# Reading a nanobody interface through its substitutions

The target is a TfoX C-terminal domain-containing protein from Catenulispora.

Target sequence: MSSTETVTLIQNAVNIGPVLTQRLRDVGVTTLDEVRERGAIEVWQLIAHTAEGNECAHMLLALEGALRGQRWTSIPRSERDALLVEVGLKDASELRAPKKR

Starting nanobody, numbered sequentially rather than by an antibody scheme: AVQLQASGGGFVQPGGSLRLSCAASGFTFSKYVMGWFRQAPGKEREFVSAITKLAGLAYYADSVKGRFTISRDNSKNTVYLQMNSLRAEDTATYYCAASNLLPLGNLGGYDYWGQGTQVTVSS

Backbone model:
């Protein structure tokens, strides 16, 4: 990685709003490259306790989407589901076929 | 310097078996999804299998399900692909790849690639 790359502050990354920004700052994560270096799951694990239910799952998807440079709702459903299964927020038996169309 | 060194390829008769290995260095192996892809001459590189980092869940292309098994050994920084019941259409260069995302079969989501190992299935 060359030193000429632009630093992306975490508050400027896609999917990352003020609440998630503060949660990340509280664990010492202030740039997108820090999330990339540590990994979305690993960073999420540091802050997962701050949220419940759907919000907790959305934080993980938000981090993954930020690393991909896209809104988390644009991540293919199979990949979103696999991510949630990976961290235990979704049962593997709940994995389904792509959208019906 | 990240390196992925694939090995274990060779010549095998139809119905035979081979085991591929991919030794990794230059990154924290346990934090990465590992994948196998293959490319036959004149064809696009295609997904074969992936194994996740935390839960160790395995994913397979339909064409290899039931015949191939992916596994990983984090203590050896190595991912494996056991290939059974090999067929002529499995002939290809097999590449291992690594990602700190969860791209599954999406080729563009893998950051690091090995140089590949040749598998040739012929009578």
């Amino acid at each position: 990685m060359s030193s000429t790359e632009t630093v992306t502050l975490i508050q400027n990354a896609v999917n990352i709003g003020p609440v998630l920004t503060q949660r990340l700052r509280d664990v010492g994560v202030t740039t997108l490259d820090e999330v990339r270096e540590r990994g979305a799951i690993e960073v999420w694990q540091l802050i997962a306790h701050t949220a419940e239910g759907n919000e907790c799952a959305h934080m993980l998807l938000a981090l993954e989407g930020a690393l991909r440079g896209q809104r988390w709702t644009s991540i293919p459903r199979s990949e979103r589901d696999a991510l949630l299964v990976e961290v235990g927020l979704k049962d593997a038996s709940e994995l389904r076929a792509p959208k019906k169309r | 310097a990240v390196q992925l060194q694939a090995s274990g390829g060779g010549f095998v008769q139809p119905g035979g078996s081979l085991r591929l290995s991919c030794a990794a260095s230059g990154f924290t192996f346990s934090k990465y999804v590992m994948g196998w892809f293959r490319q036959a001459p004149g064809k696009e590189r295609e997904f074969v299998s992936a194994i996740t980092k935390l839960a160790g869940l395995a994913y397979y292309a339909d064409s290899v399900k039931g015949r191939f098994t992916i596994s990983r050994d984090n203590s050896k920084n190595t991912v494996y692909l056991q290939m059974n019941s090999l067929r002529a259409e499995d002939t290809a260069t097999y590449y291992c790849a690594a990602s700190n995302l969860l791209p599954l079969g999406n080729l563009g989501g893998y950051d690091y690639w090995g140089q590949g190992t040749q598998v040739t299935v012929s009578s």

All structures and binding changes described here are computational predictions, not experimental observations.

## CDR2 and the edge of CDR3

What happens with L54R, when the binder's L54 rests against target E86 and hydrogen-bonds to it through the backbone? The variant is predicted to bind worse than the starting design, which remains the reference, meaning the best design so far. No reliable pose emerges, so contacts cannot explain the loss.

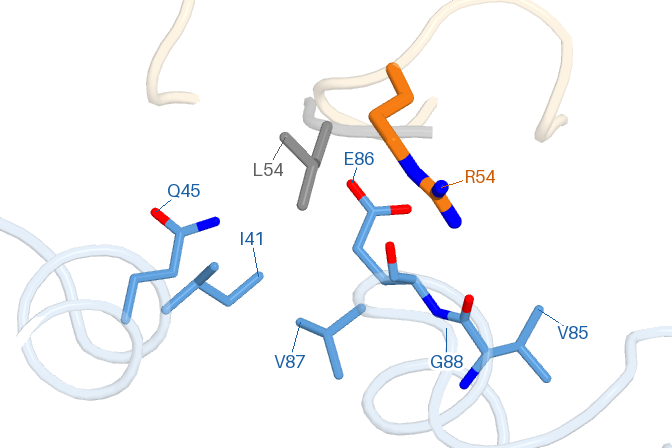
L54R laid onto the reference pose near target I41, V85 and E86, with the old side chain gray, the new one orange and target residues blue. Throughout, dashed lines are the polar contacts of just the one model drawn; the text counts only contacts that most of the models share.

How do L57N, Y59F and L101V fare together, replacing contacts with target V85, with A82, and with E64 and L67, respectively? Predicted binding is about the same, and the reference stays. In a shifted pose, binder N57 hydrogen-bonds to target E86, F59 still meets target A82, and V101 touches target E64, L67 and R68. The exchanges may roughly balance.

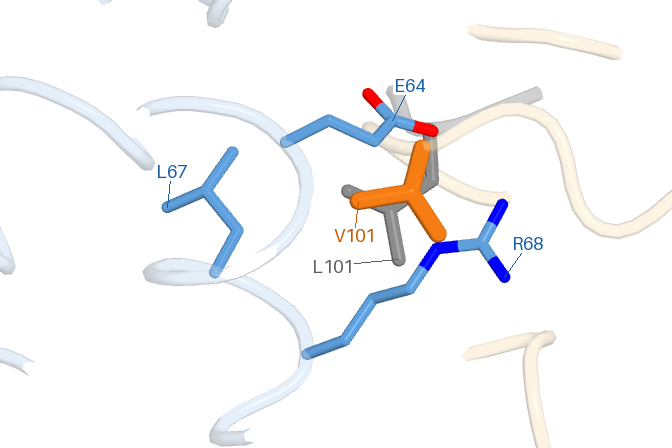
L101V beside target E64, L67 and R68.

Binder T52 touches target E86 and hydrogen-bonds to it, so what does T52I do? It is computed to be unfavorable, and the binder cannot be placed with confidence. Isoleucine lacks threonine's hydroxyl, which suggests that the acidic side chain loses a useful partner.

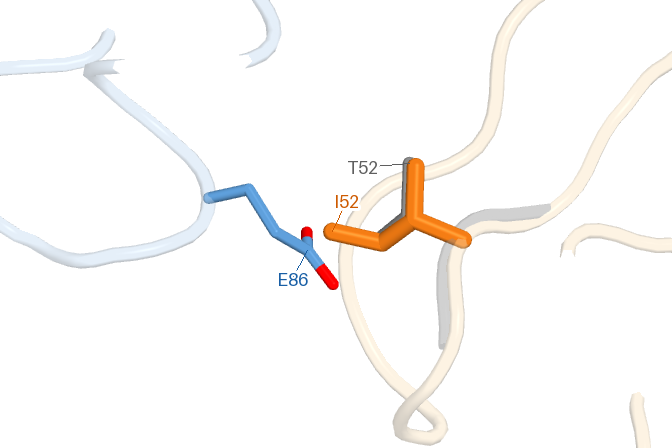
T52I laid onto the reference pose beside target E86.

## The loops around target I41 and E86

Binder L102 lies against target A82 and L83, with backbone hydrogen bonds to E64 and R68, while binder P103 only grazes target R68 and E79. What follows from L102Y with P103T? The result is a predicted gain, and this variant becomes the reference.

Binder Y102 keeps the backbone bonds, touches target I41, L83 and E86, and hydrogen-bonds to E86. Binder T103 remains peripheral, while its neighbor L104 gains a backbone bond to target E79. Fuller packing or a more flexible loop could be responsible, and neither substitution can take sole credit.

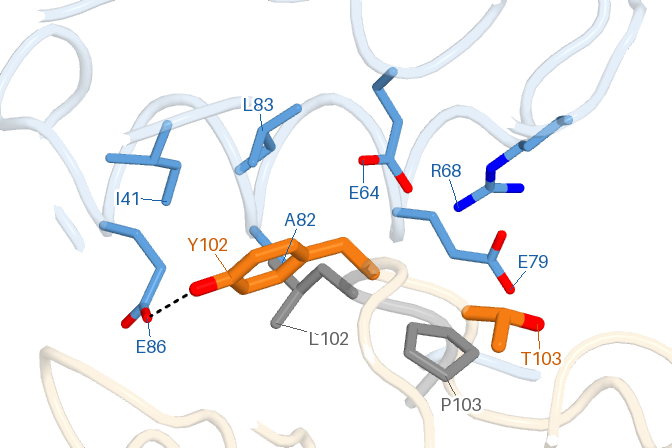
L102Y and P103T among target I41, E64, R68, E79, L83 and E86.

In this reference, binder K53 makes only a backbone hydrogen bond to target E86. What does removing its side chain through K53G do? The variant is predicted to bind better and is carried forward. The backbone bond survives as the pose shifts, and binder K31 gains a salt bridge to target E42, N100 a hydrogen bond to the backbone of target R36, and T103 a contact with target R68. Although a few other contacts disappear, glycine may let the loops settle more comfortably.

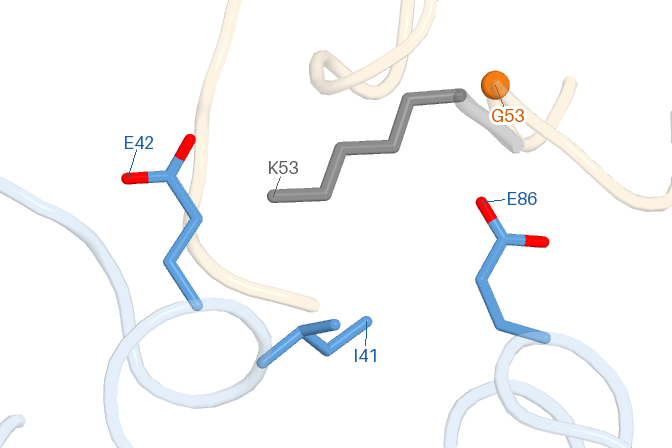
K53G near target I41, E42 and E86.

How does L54R fare beside the new glycine, with binder L54 still touching target E86 and bonding to it through the backbone? It brings a large predicted loss. R54 keeps both interactions and reaches target I41, but the pose shifts and binder Y102 loses target A82. Arginine may disturb the neighboring packing in this particular setting, though the contacts hardly explain the size of the loss.

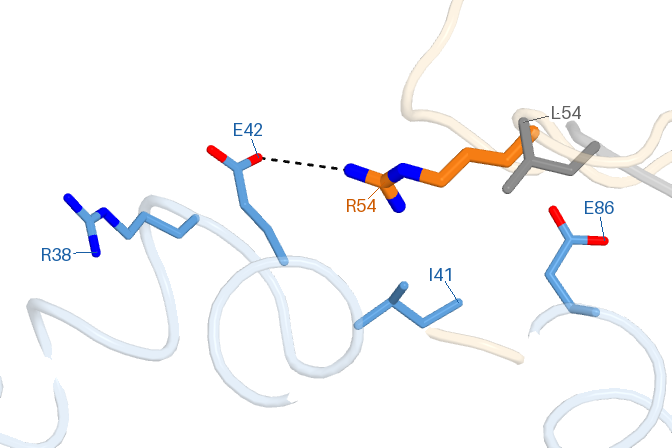
L54R with target R38, I41, E42 and E86.

## The flank at target R68 and the V85–E86 patch

Binder G109 has no lasting contact with the target. Does G109L make a difference? Computed binding is essentially unchanged, so the substitution is not kept. The leucine reaches target R68 while binder T103 stops resting against that residue, and this and other trades may cancel out.

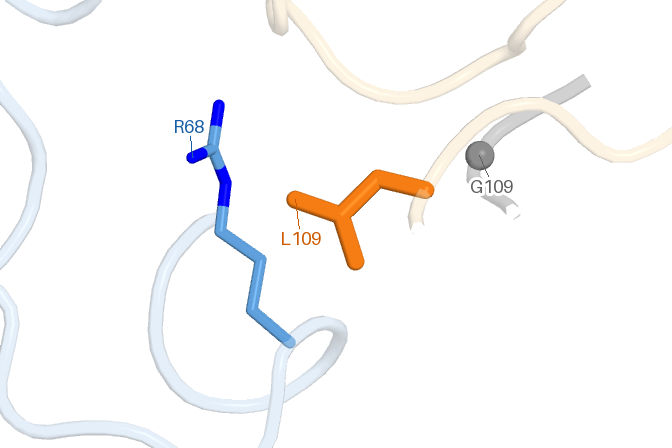
G109L beside target R68.

Binder A55 touches target V85 and bonds through its backbone to E86, while binder T103 and L104 lean on target R68 and E79, respectively. What comes of A55Q, T103Y and L104H together? The set is computed to be strongly unfavorable and gives no dependable pose. Crowding by larger side chains is plausible, but no single substitution can be blamed.

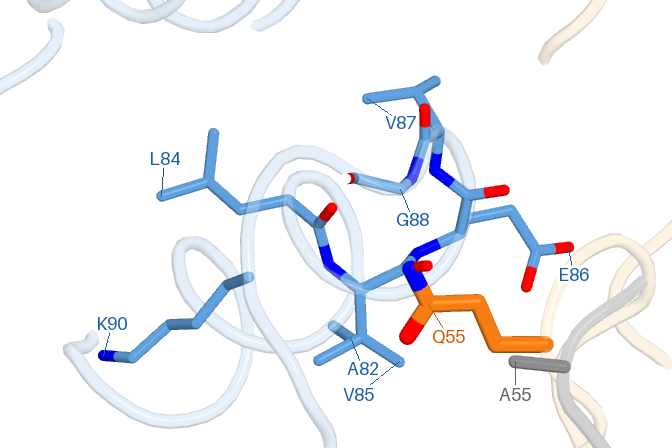
A55Q laid onto the reference pose near target A82, V85 and E86.

What about T52V, which keeps the shape of the threonine that hydrogen-bonds to target E86? This variant is predicted to bind far worse, and its placement is uncertain. Valine swaps the hydroxyl for a methyl group at nearly the same size. Together with T52I, this points to the hydrogen bond as the likely requirement.

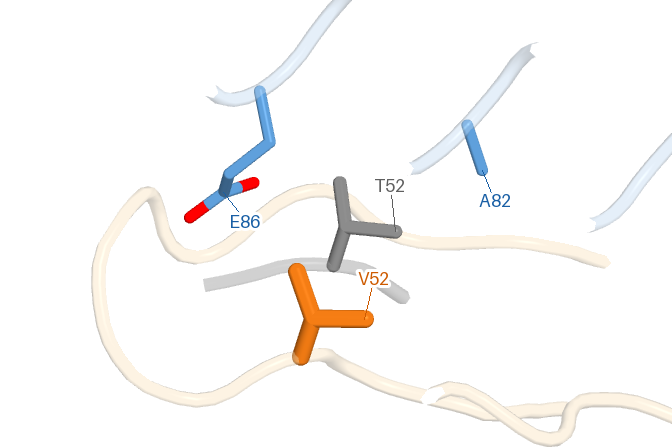
T52V near target A82 and E86.

How does the interface respond to A55W with T103R, where the alanine meets target V85 and E86 and the threonine meets target R68? A large predicted loss follows, with no trustworthy pose. Tryptophan may be too bulky for its site, or arginine may be repelled by target R68, but the pair cannot separate these ideas.

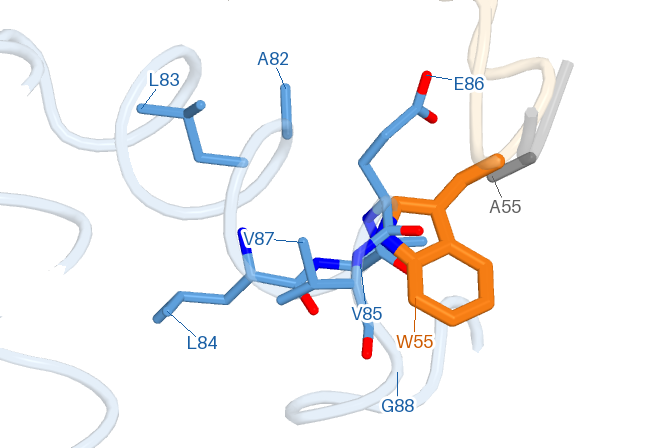
A55W laid onto the reference pose along target A82 through G88.

## CDR3 between target E64 and L83

Binder Y102 contacts target I41, A82, L83 and E86, hydrogen-bonds to E86, and makes backbone bonds to E64 and R68. What is the effect of Y102N? It is computed to be unfavorable. Asparagine still bonds to target E64 and R68 and touches E64 and L83, but no longer reaches I41, A82 or E86. A short polar side chain probably covers this partly nonpolar surface poorly.

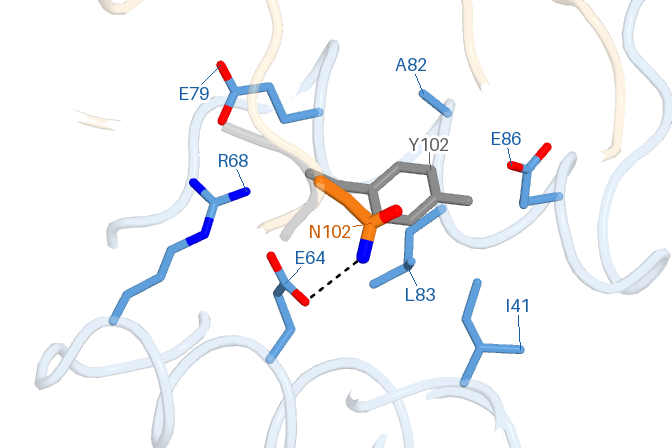
Y102N among target I41, E64, R68, A82, L83 and E86.

What if L54Q, L101N and Y102F come together, altering the leucine against target E86, the leucine against target L67 and that same well-connected tyrosine? The variant is predicted to bind far worse, and no convincing pose is found. Two leucines turn polar and the tyrosine loses its hydroxyl, any of which might contribute.

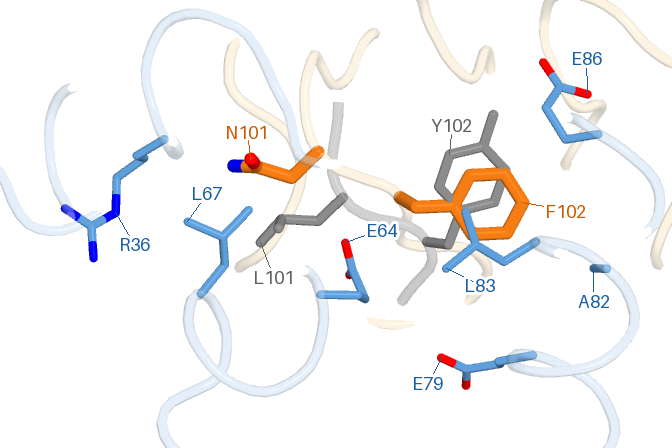
Y102F and L101N near target E64, L67, A82, L83 and E86.

Where does Y102K lead, putting a long, positively charged chain where tyrosine spans target I41, A82, L83 and E86? It leads to a large predicted loss, without a reliable pose. Despite the acidic residues nearby, burying a charge against target A82 and L83 is probably costly.

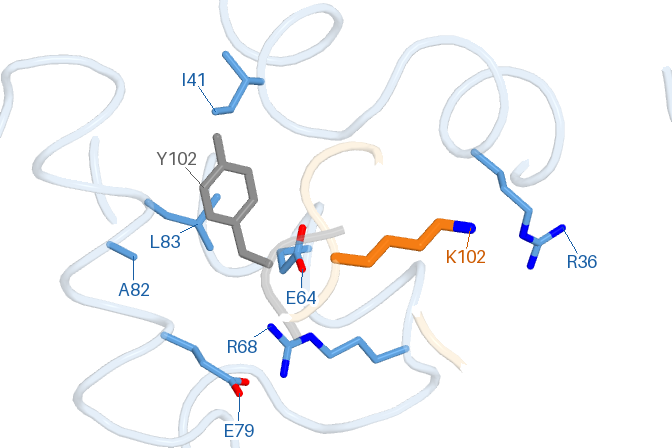
Y102K laid onto the reference pose among target I41, E64, E79, A82 and L83.

Binder A55, L101 and T103 rest against target V85, L67 and R68, respectively. How do A55G, L101R and T103P fare? Together they are computed to be strongly unfavorable. The pose shifts, and glycine keeps the backbone bond to target E86 but loses V85. The arginine only brushes target E64, as the proline does target R68 and E79. Thinner packing at all three sites may explain the result.

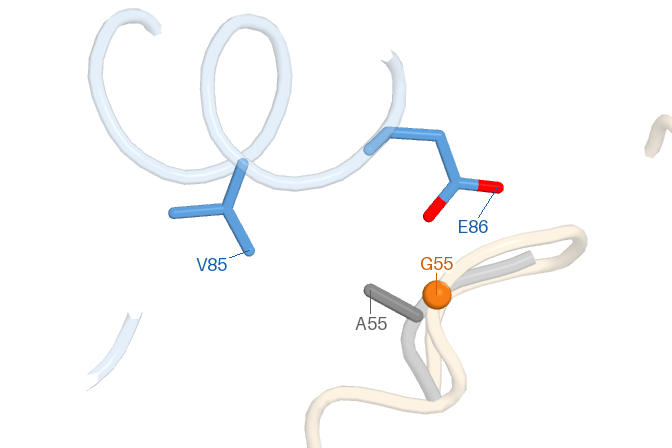
A55G beside target V85 and E86.

What do G53R and L101R do, replacing a glycine whose backbone bonds to target E86 and a leucine that touches target L67? The variant is predicted to bind much worse. Binder R53 keeps the backbone bond and forms a salt bridge with target E42, but binder K31 loses its own bridge there. Binder R101 leaves target L67 and merely skims E64 and R68. One salt bridge thus seems to replace another while nonpolar packing is lost, although neither substitution is isolated.

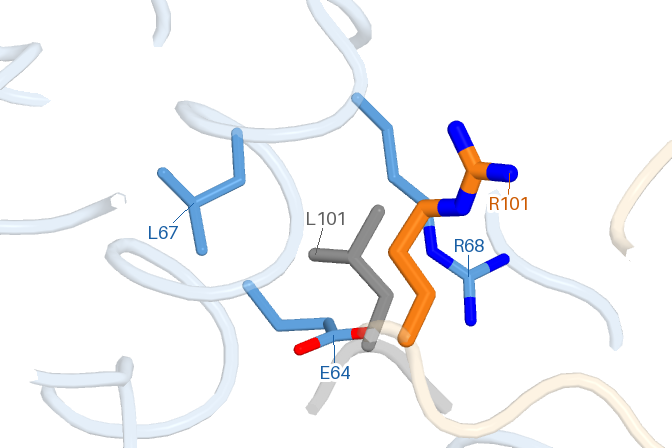
L101R near target E64, L67 and R68.

And Y102M, which puts a flexible nonpolar chain in place of the ring that lies across target I41, A82 and L83 and hydrogen-bonds to E86? It is computed to be favorable and becomes the reference. Methionine retains the backbone bonds to target E64 and R68 and fits against E79, A82, L83 and E86, while binder L101 regains target E64. An adaptable nonpolar fit appears to matter more here than the tyrosine's hydrogen bond.

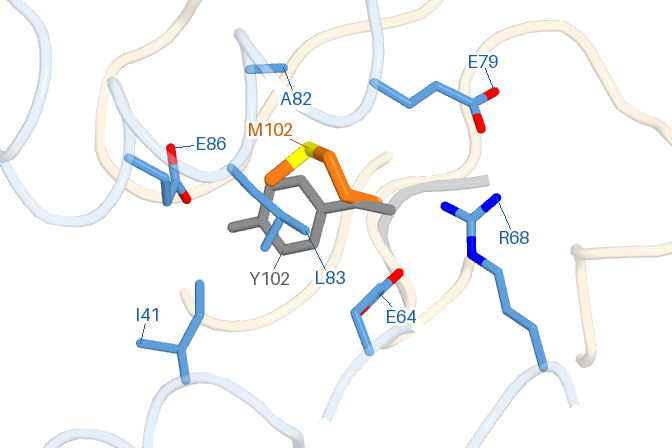
Y102M among target E64, R68, E79, A82, L83 and E86.

## The rims near target E42 and S78

Binder L54 still touches and bonds to target E86, N100 now only grazes target R36, and G109 has no steady partner. What happens with L54R, N100R and G109L combined? The result is a predicted gain, and all three are carried forward.

Binder R54 and R100 both form salt bridges with target E42. R54 also keeps its interactions with target E86, R100 hydrogen-bonds to the backbone of target R38, and L109 lies against target R68. Added charge pairing is a plausible reason. Yet on earlier references L54R alone is computed to be unfavorable and G109L alone neutral, so context seems to matter and no one substitution earns the credit.

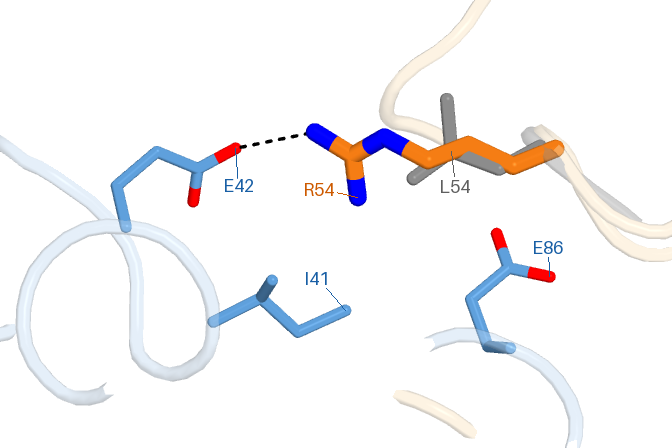
L54R with target I41, E42 and E86.

Binder Y59 makes only faint contact with target S78, A82 and L95. Does Y59L matter? The variant is predicted to bind worse and is set aside. Leucine has no steady target contact, although binder R54 gains a salt bridge to target E86 and binder L57 reaches target A82 and L95. The contacts do not readily explain this loss.

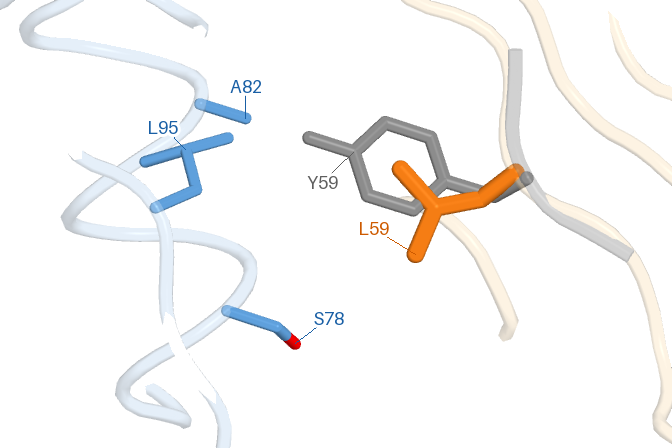
Y59L near target S78, A82 and L95.

## The whole interface

The best design overall carries K53G, L54R, N100R, L102M, P103T and G109L. It is predicted to bind far better than the start, and its interface is modelled with confidence.

Final sequence: AVQLQASGGGFVQPGGSLRLSCAASGFTFSKYVMGWFRQAPGKEREFVSAITGRAGLAYYADSVKGRFTISRDNSKNTVYLQMNSLRAEDTATYYCAASRLMTLGNLGLYDYWGQGTQVTVSS

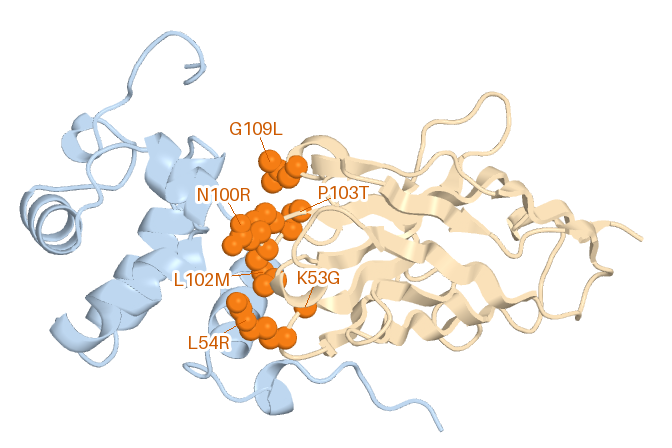
The final complex, with the target pale blue, the binder pale orange and the side chains that differ from the start as orange spheres.

In CDR2, the predictions favor a binder that surrounds target E86 with hydrogen bonds, from the T52 hydroxyl and the backbone of positions 53 to 55. They prefer glycine at 53 and retain a small alanine at 55, though its replacements appear only in combinations.

In CDR3, they favor a nonpolar side chain at 101 against target L67, and methionine at 102 against target A82 and L83, with its backbone bonded to target E64 and R68. Binder T103 and L104 engage target E79. At the rim, positive charges on binder K31, R54 and R100 gather around target E42, with R54 favorable only as part of a combination.

The predictions argue against removing the hydroxyl at binder position 52, putting a short polar or charged residue at 102, and trading Y59 for leucine. They also disfavor combinations that add bulk at 55 and 103 or make 101 polar or charged.